# Nanobody replacements against a Pleosporales thioesterase domain-containing protein

The target is a thioesterase domain-containing protein from Pleosporales.

Target sequence: MSGSLHGGAVALLFDICTSTAINAVNREGFWDTGHVSRNLNCTYMRPAPEGAKVFVESWVVHLGKRMGLTAGVMKLDSLDGKVCYSCEHGKASVGSSSL

Starting nanobody, numbered sequentially like the target: QVQLVESGGGLVQAGGSLRLSCAVSGRTSDIYAIGWFRQAPGKEREFVATILWGYNVYLYADSVKGRFTISRDTAKNMVFLQMNSLKIEDTALYYCAVIDDPDGYYPYLPDYYDYWGQGTQVTVSS

In silico complex, binder last:
Amino acid sequence: MSGSLHGGAVALLFDICTSTAINAVNREGFWDTGHVSRNLNCTYMRPAPEGAKVFVESWVVHLGKRMGLTAGVMKLDSLDGKVCYSCEHGKASVGSSSL
Amino acid sequence: QVQLVESGGGLVQAGGSLRLSCAVSGRTSDIYAIGWFRQAPGKEREFVATILWGYNVYLYADSVKGRFTISRDTAKNMVFLQMNSLKIEDTALYYCAVIDDPDGYYPYLPDYYDYWGQGTQVTVSS
Repeated sequence: MSGSLHGGAVALLFDICTSTAINAVNREGFWDTGHVSRNLNCTYMRPAPEGAKVFVESWVVHLGKRMGLTAGVMKLDSLDGKVCYSCEHGKASVGSSSL
Repeated sequence: QVQLVESGGGLVQAGGSLRLSCAVSGRTSDIYAIGWFRQAPGKEREFVATILWGYNVYLYADSVKGRFTISRDTAKNMVFLQMNSLKIEDTALYYCAVIDDPDGYYPYLPDYYDYWGQGTQVTVSS
């Protein structure tokens, strides 16, 4: 790891963080047994300087029975900082609806 | 190969503040993340906050965002958790944990953390 936040790391972190947002709002029988990505769309708006603090926020936009949309942003220096990267993450439930 | 020592827990009234500290020692060359988890009696271990060490990325659980602040002293390999506006539901045993793996992946999941401290108790009373 080079100590800088490169584009591949950005995508991986968004995948992890926006997927985790589902686990904060799921419940028994609803998105609680697994989900997979359908798409992950990252936009970088400005580069994060090397060594800058980066704060990640993620949330669920919508969860249907099988398909959902999550989103995230990376902000520089603080939770109120400028957005440097954003993503939209399409998800599909794999879980008990299939079992 | 990594030792973690938490401190700063205690009894505090709701609305109060505490600051937890975690000193990380031993072999620390490949640290991916250092963060905090908590466990209330009868509940699963819950993610609180973490720093992805090399990336300098800060992650918070929604339940603590705006109230808790994770910070670090990179030179001393120390991590801190400033807890403000404490609520009764914040009562738990707080653990510091490390992912000592350059291929670290899921910082939200306790199963991915390689080393854990013994925990420091935080008790919030009304």

All structures and outcomes here are computed predictions about the binding interface, not measurements.

## N56->D/Y58->T

Problem: Does N56->D/Y58->T leave predicted binding better or worse than in the starting nanobody, our first parent?

Solution: Far worse, with no reliable pose. In the parent, these CDR2 residues pair backbone to backbone with the target strand at V54 and V56. Binder N56 also hydrogen-bonds to the backbone of target G51 and A52, while binder Y58 covers target K53 and F55. Aspartate lacks the amide donor and threonine the ring, so either could matter.

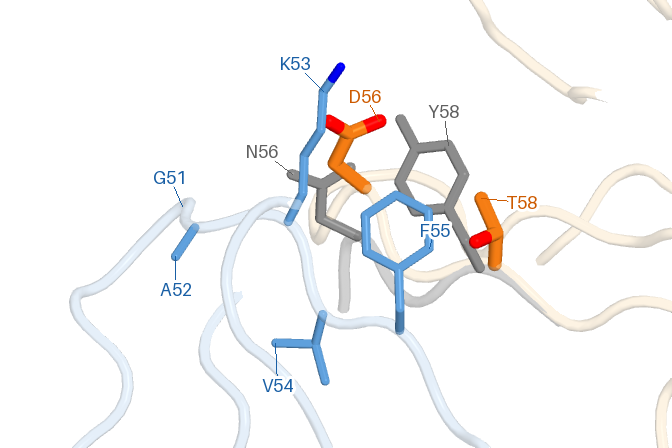
N56->D/Y58->T on the parent's pose near target G51 to F55, with old side chains gray, new ones orange and target residues blue. Only one of the repeated predictions is pictured each time, with dashes for its possible hydrogen bonds; some don't hold up in repeat predictions, and the text doesn't count them.

## Y55->N/Y58->L

Problem: If we make Y55->N/Y58->L, do we lose predicted affinity?

Solution: Yes, it falls sharply, and the pose becomes uncertain. Binder Y55 in CDR2 normally nestles among target M1, S4, L5 and A9, a largely nonpolar patch that probably suits asparagine poorly. The ring at binder 58 disappears too.

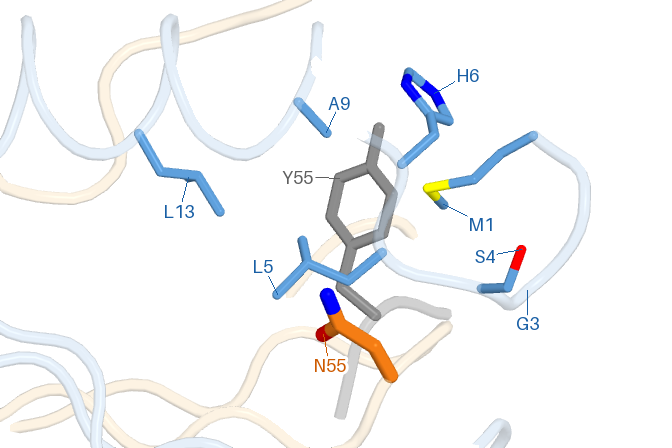
Y55->N on the parent's pose near target M1, S4, L5 and A9.

## V57->L/Y108->R

Problem: What does V57->L/Y108->R do to the modelled strength of the complex?

Solution: It weakens it greatly, leaving no dependable placement. The parent's V57 (CDR2) sits among target L5, L13 and V54, and its Y108 (CDR3) lies against target helix residues I16, C17 and T20. Leucine may crowd the first site, and arginine's charge may clash with the mostly nonpolar second.

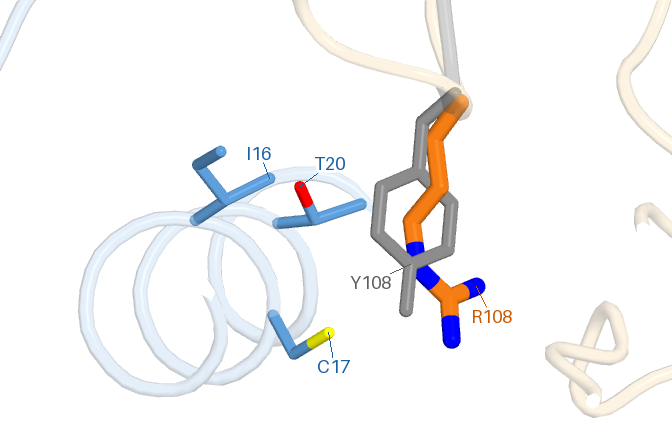
Y108->R on the parent's pose beside target I16, C17 and T20.

## I31->Y/G54->L/Y55->L/L59->I

Problem: Hypothetically, would I31->Y/G54->L/Y55->L/L59->I make predicted binding worse or better?

Solution: Much worse, without a trustworthy pose. The parent's I31 (CDR1) and G54 (CDR2) only graze the target's N-terminus, whereas its L59 (CDR2) meets target C17 and V56. Losing the ring at binder 55 or changing shape at 59 seems the likelier cause.

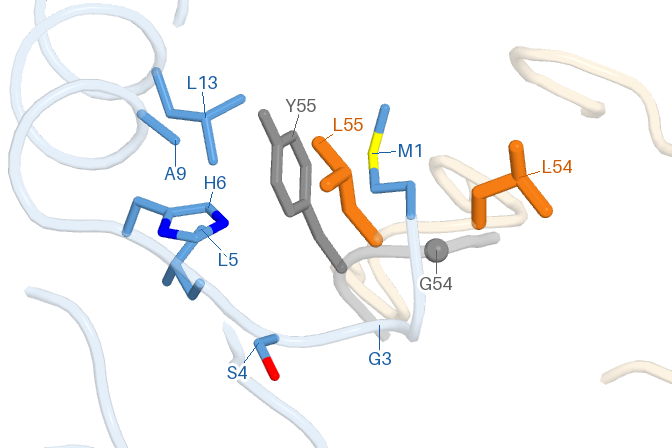
Y55->L and G54->L near target M1, G3, L5 and A9.

## T28->I/I34->D/G54->K/G104->S

Problem: May I ask whether T28->I/I34->D/G54->K/G104->S reduces the predicted hold on the target?

Solution: No, the hold is about the same, and the parent stays. Binder positions 28 and 34 (CDR1) and 104 (CDR3) make no lasting target contact before or after. Binder K54 brushes target M1, S2 and G3, little more than glycine does.

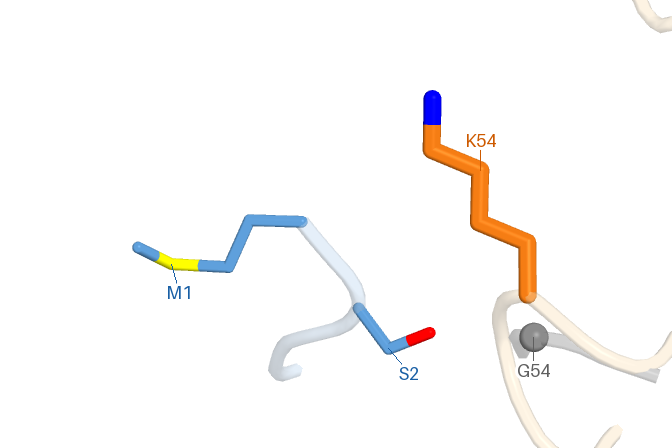
G54->K beside target M1 and S2.

## L52->W/G54->Y/Y55->G/N56->A

Problem: Does L52->W/G54->Y/Y55->G/N56->A leave predicted binding better or worse than the parent's?

Solution: Far worse, and the binder cannot be placed with confidence. The mutant removes its ring at 55 and its amide at 56, and adds bulk at 54 and at 52, where leucine rests against target L13. With so much of CDR2 altered, no single replacement can be blamed.

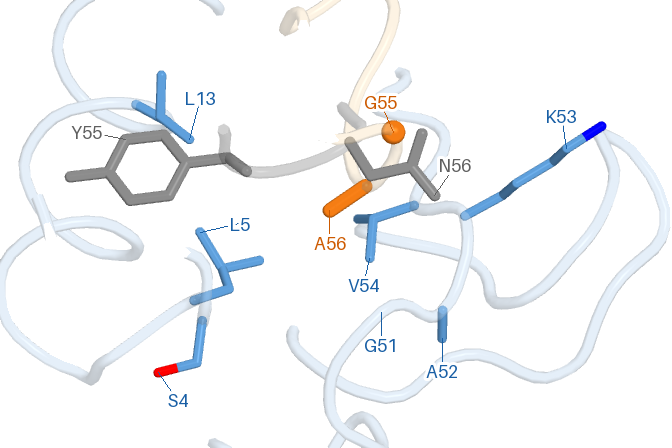
Y55->G/N56->A on the parent's pose near target L5, L13 and G51 to V54.

## Y55->N/N56->I/L59->W/P107->F

Problem: If we make Y55->N/N56->I/L59->W/P107->F, is predicted affinity lost?

Solution: Yes, a great deal, with no clear pose. Isoleucine cannot make side-chain hydrogen bonds to target G51 and A52, and binder 55 again loses its ring. Large aromatics may also overfill the spaces at binder L59 and P107, the CDR3 proline touching target I16.

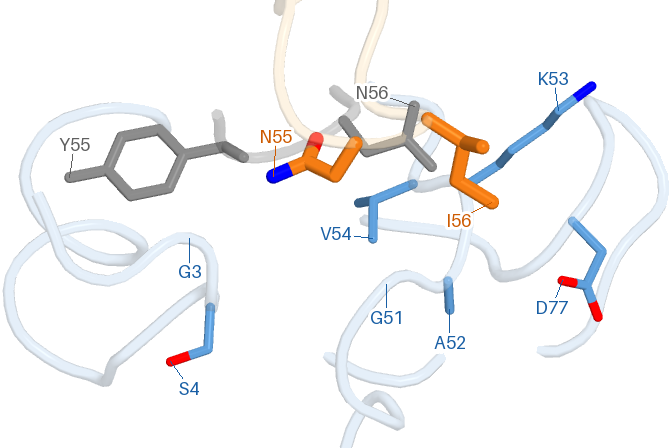
N56->I/Y55->N on the parent's pose near target G3, S4 and G51 to V54.

## I31->A/G54->Y/Y58->G/P107->L

Problem: How does I31->A/G54->Y/Y58->G/P107->L affect the modelled strength of the complex?

Solution: It weakens it severely, and the pose is unresolved. Glycine at binder 58 offers no cover for target K53 and F55 and generally favors strands poorly. Removing binder P107 may also loosen CDR3 beside target I16.

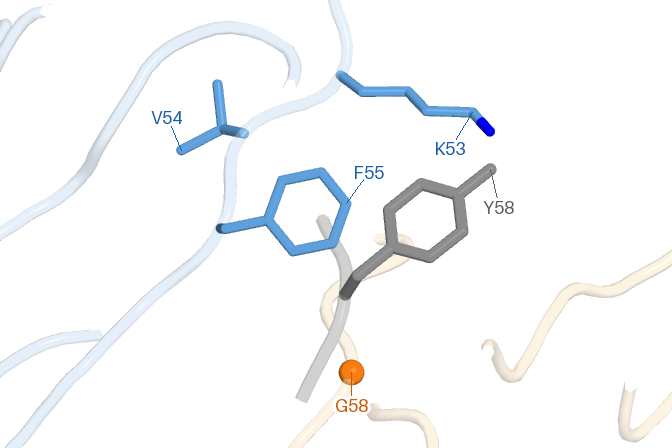
Y58->G beside target K53, V54 and F55.

## V57->I/Y108->M

Problem: Would V57->I/Y108->M make predicted binding worse or better?

Solution: Much worse, with no credible pose, although both new side chains are hydrophobic. Perhaps the space between target L5, L13 and V54 has no room for another carbon, or flexible methionine cannot replace a flat ring on the target helix.

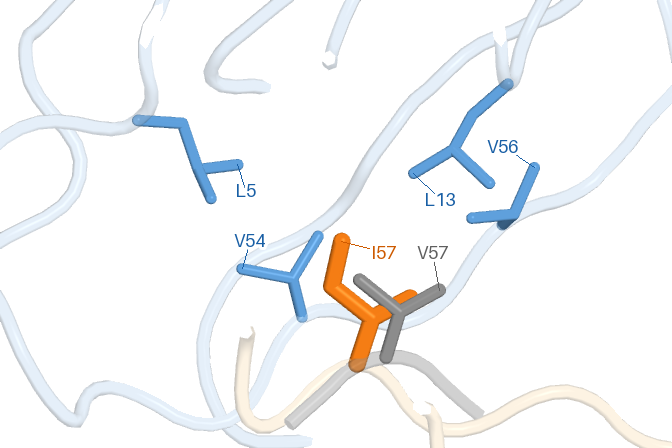
V57->I among target L5, L13, V54 and V56.

## Y32->F/G54->S/D101->N/D111->G

Problem: Does Y32->F/G54->S/D101->N/D111->G loosen the predicted hold?

Solution: No, it is essentially unaffected, and the parent is retained. Binder 32 (CDR1) gives up faint contact with target M1 and L13, binder S54 skims target G3 and S4, and CDR3 positions 101 and 111 still have no regular partner. A new hydrogen bond from binder Y106 to target T20 brings no evident net gain.

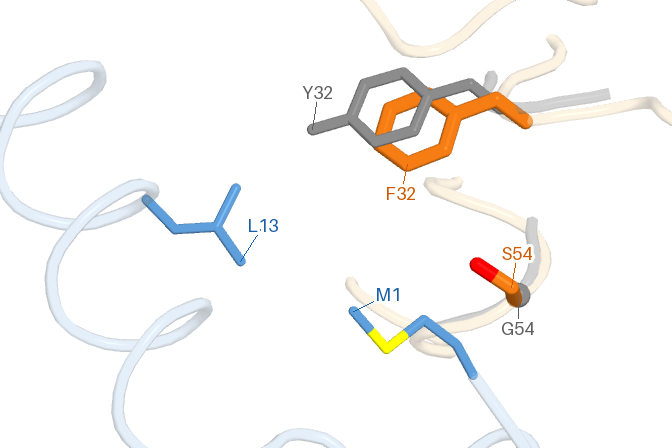
G54->S/Y32->F near target M1 and L13.

## Y32->I/P107->Y

Problem: Is predicted binding better or worse than the parent's after Y32->I/P107->Y?

Solution: Far worse, with the pose in doubt. Binder Y32 has only slight target contact, so suspicion falls on binder 107, where compact, rigid proline may suit the space by target I16. An effect of I32 on loop shape cannot be excluded.

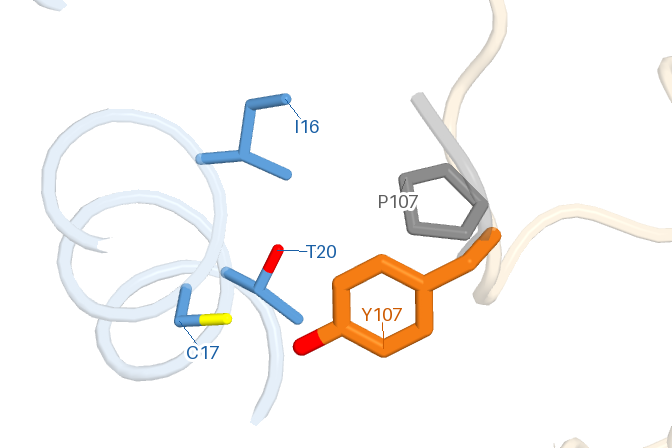
P107->Y beside target I16, C17 and T20.

## G54->Y/Y55->W/D101->N/Y105->L

Problem: If we make G54->Y/Y55->W/D101->N/Y105->L, do we lose predicted affinity?

Solution: No, we gain it, and this mutant becomes the parent. Binder Y54 lies against target S2 and G3, with a backbone hydrogen bond to G3. Binder W55 keeps target L5 and A9 and trades M1 and S4 for L13, plausibly a good match for its larger nonpolar ring. Binder K65, in the framework, gains a salt bridge to target E57.

Meanwhile, binder N101 has no partner, and L105 (CDR3) only brushes target I16, where tyrosine covered L12 and I16. Credit cannot be divided, and Y54 also appears in two earlier mutants that fare badly.

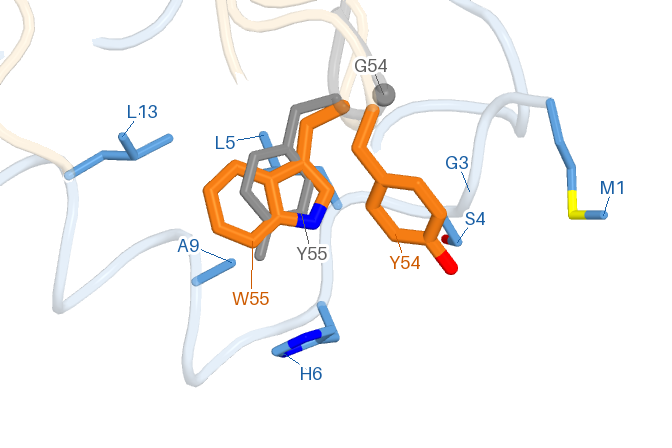
Y55->W/G54->Y near target G3, L5, A9 and L13.

## Y54->F/V57->T

Problem: What does Y54->F/V57->T do to the complex's computed strength?

Solution: It weakens it drastically, leaving the pose uncertain. Phenylalanine could still make the backbone bond to target G3. Threonine resembles valine in shape but brings a hydroxyl among target L5, L13 and V54, making it the likelier, though unproven, cause.

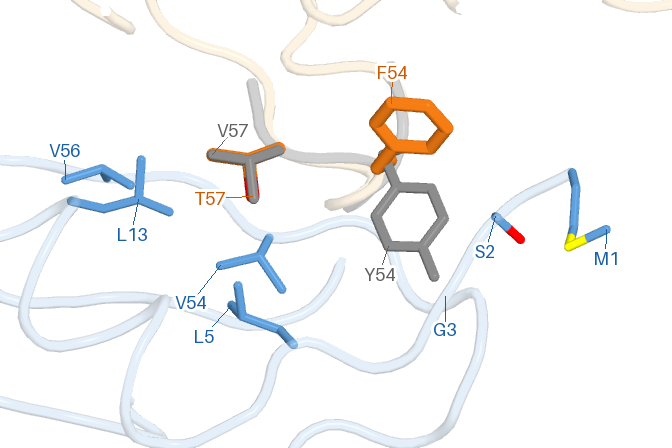
Y54->F/V57->T on the parent's pose near target S2, G3, L5, L13 and V54.

## L52->M/Y108->I

Problem: Hypothetically, would L52->M/Y108->I worsen or improve predicted binding?

Solution: It worsens it, so the parent stays. Binder M52 still meets target L13, but I108 keeps only target T20, losing I16 and C17, probably because it spans less helix than a ring. The binder's Y54 contacts with target G3 and its K65 salt bridge also vanish.

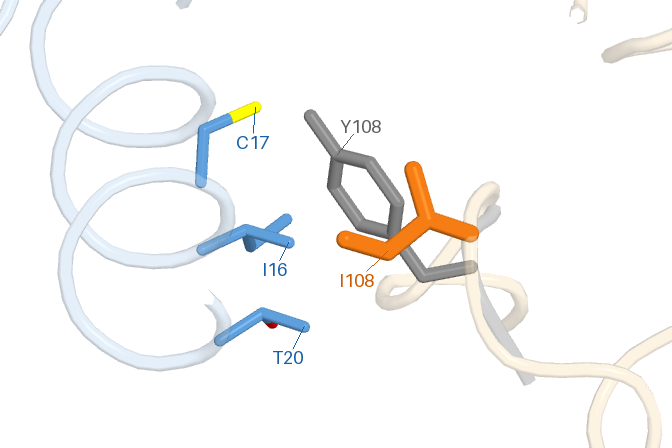
Y108->I beside target I16, C17 and T20.

## D103->Y/Y108->F

Problem: Might D103->Y/Y108->F reduce the predicted hold?

Solution: No, the hold becomes firmer, giving a new parent. Binder F108 keeps target I16, C17 and T20, suggesting that the ring matters more than the hydroxyl. Binder 103 (CDR3) has no stable target contact either way. The binder's links to target G3 and E57 are lost here too, so the contacts do not explain the gain.

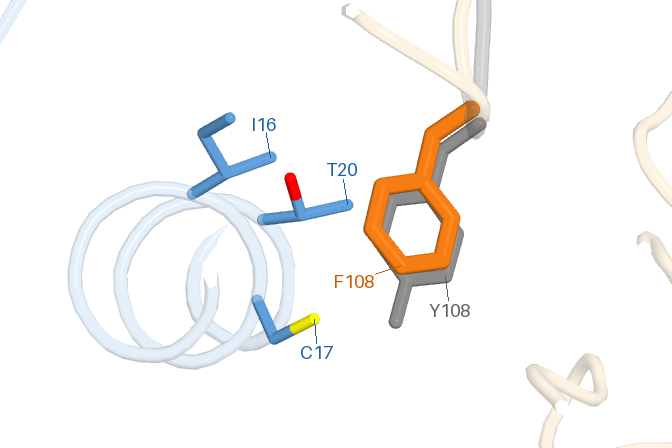
Y108->F beside target I16, C17 and T20.

## Y32->F/G104->P

Problem: Does Y32->F/G104->P leave predicted binding better or worse than the parent's?

Solution: Better, and the mutant is carried forward. Neither position holds the target directly, yet binder Y54 regains its packing and backbone bond with target G3, and binder P107 settles against target I16. Proline may stiffen CDR3 helpfully. F32 appears in an earlier neutral mutant, but neither replacement is tested alone.

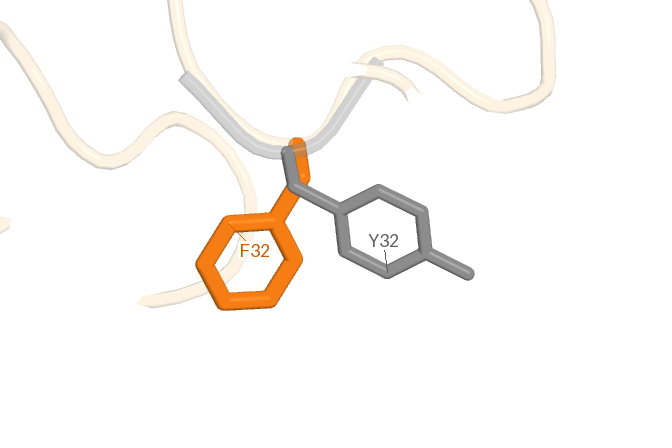
Y32->F, with no target residue close enough to draw.

## I34->T/L105->Y

Problem: If we make I34->T/L105->Y, does predicted affinity drop?

Solution: Yes, it falls, and the parent is kept. The parent's L105 now sits firmly against target I16, whereas tyrosine only grazes target L13 and I16. Binder L52 loses target L13, and binder P107 loses target I16. Leucine may fit this CDR3 better, though binder T34 could act indirectly.

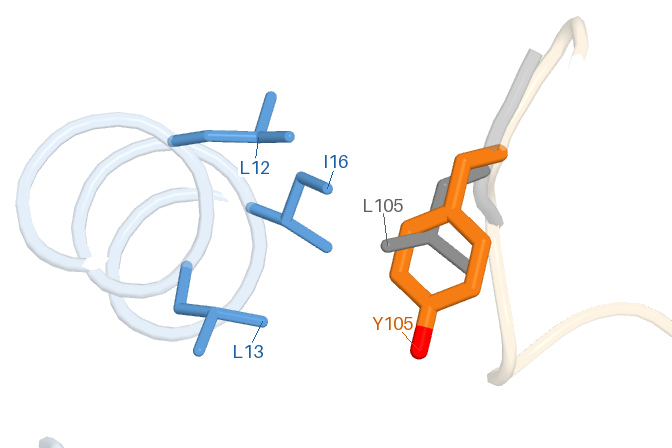
L105->Y near target L12, L13 and I16.

## V57->H/Y58->W

Problem: What does V57->H/Y58->W do to the modelled strength of the complex?

Solution: It weakens it greatly, with no reliable placement. Histidine is large and polar for the site among target L5, L13 and V54. Tryptophan keeps a ring for target K53 and F55, but its bulk might disturb the strand pairing.

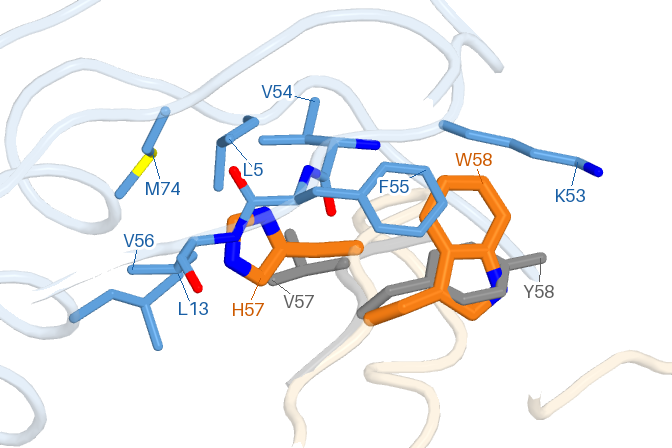
V57->H/Y58->W on the parent's pose near target L5, L13 and K53 to V56.

## L52->T/Y54->L/L59->F/F108->Q

Problem: Would L52->T/Y54->L/L59->F/F108->Q make predicted binding worse or better?

Solution: Far worse, without a convincing pose. Polar side chains replace the binder's hydrophobic contacts with target L13, I16 and C17. The ring beside target S2 and G3 also goes, and binder 59 grows next to target V56. Any of these could contribute.

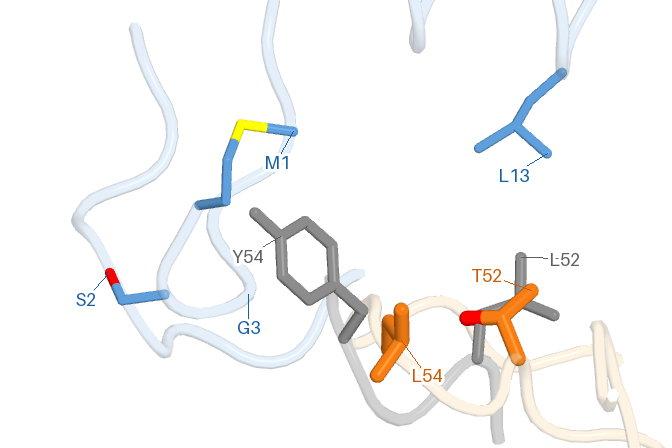
Y54->L/L52->T near target M1, S2, G3 and L13.

## The resulting design

The best design carries Y32->F/G54->Y/Y55->W/D101->N/D103->Y/G104->P/Y105->L/Y108->F. It is predicted to bind far better than the start, with a confidently modelled interface.

Its sequence: QVQLVESGGGLVQAGGSLRLSCAVSGRTSDIFAIGWFRQAPGKEREFVATILWYWNVYLYADSVKGRFTISRDTAKNMVFLQMNSLKIEDTALYYCAVIDNPYPLYPFLPDYYDYWGQGTQVTVSS

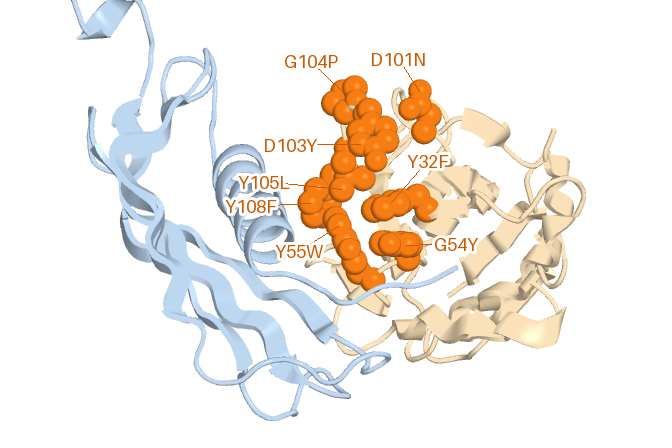
The whole final complex, with the target pale blue, the binder pale orange and the changed side chains as orange spheres.

## What this target wants

The predictions favor a CDR2 paired with the target strand at V54 and V56. Keep binder N56 for its hydrogen bonds to target G51 and A52, small nonpolar V57 among target L5, L13 and V54, and aromatic Y58 over target K53 and F55. Binder L52 and L59 add hydrophobic contact with target L13 and V56, while framework Y60 and K65 meet target F55 and L79.

Toward the target's N-terminus, they favor a large aromatic at binder 55, with tryptophan reaching target L5, A9 and L13. Binder 54 is more tolerant, and tyrosine there can engage target S2 and G3. On the helix, they favor binder L105 and P107 against target I16, and a ring at 108 across target I16, C17 and T20. Positions without direct contact, such as binder 103 and 104, offer room to explore.

The predictions argue against replacing binder 56 to 59 or P107, removing the rings at 55 and 108, or putting polar groups into the hydrophobic sites. Every mutant combines replacements, so these position-by-position preferences remain inferences.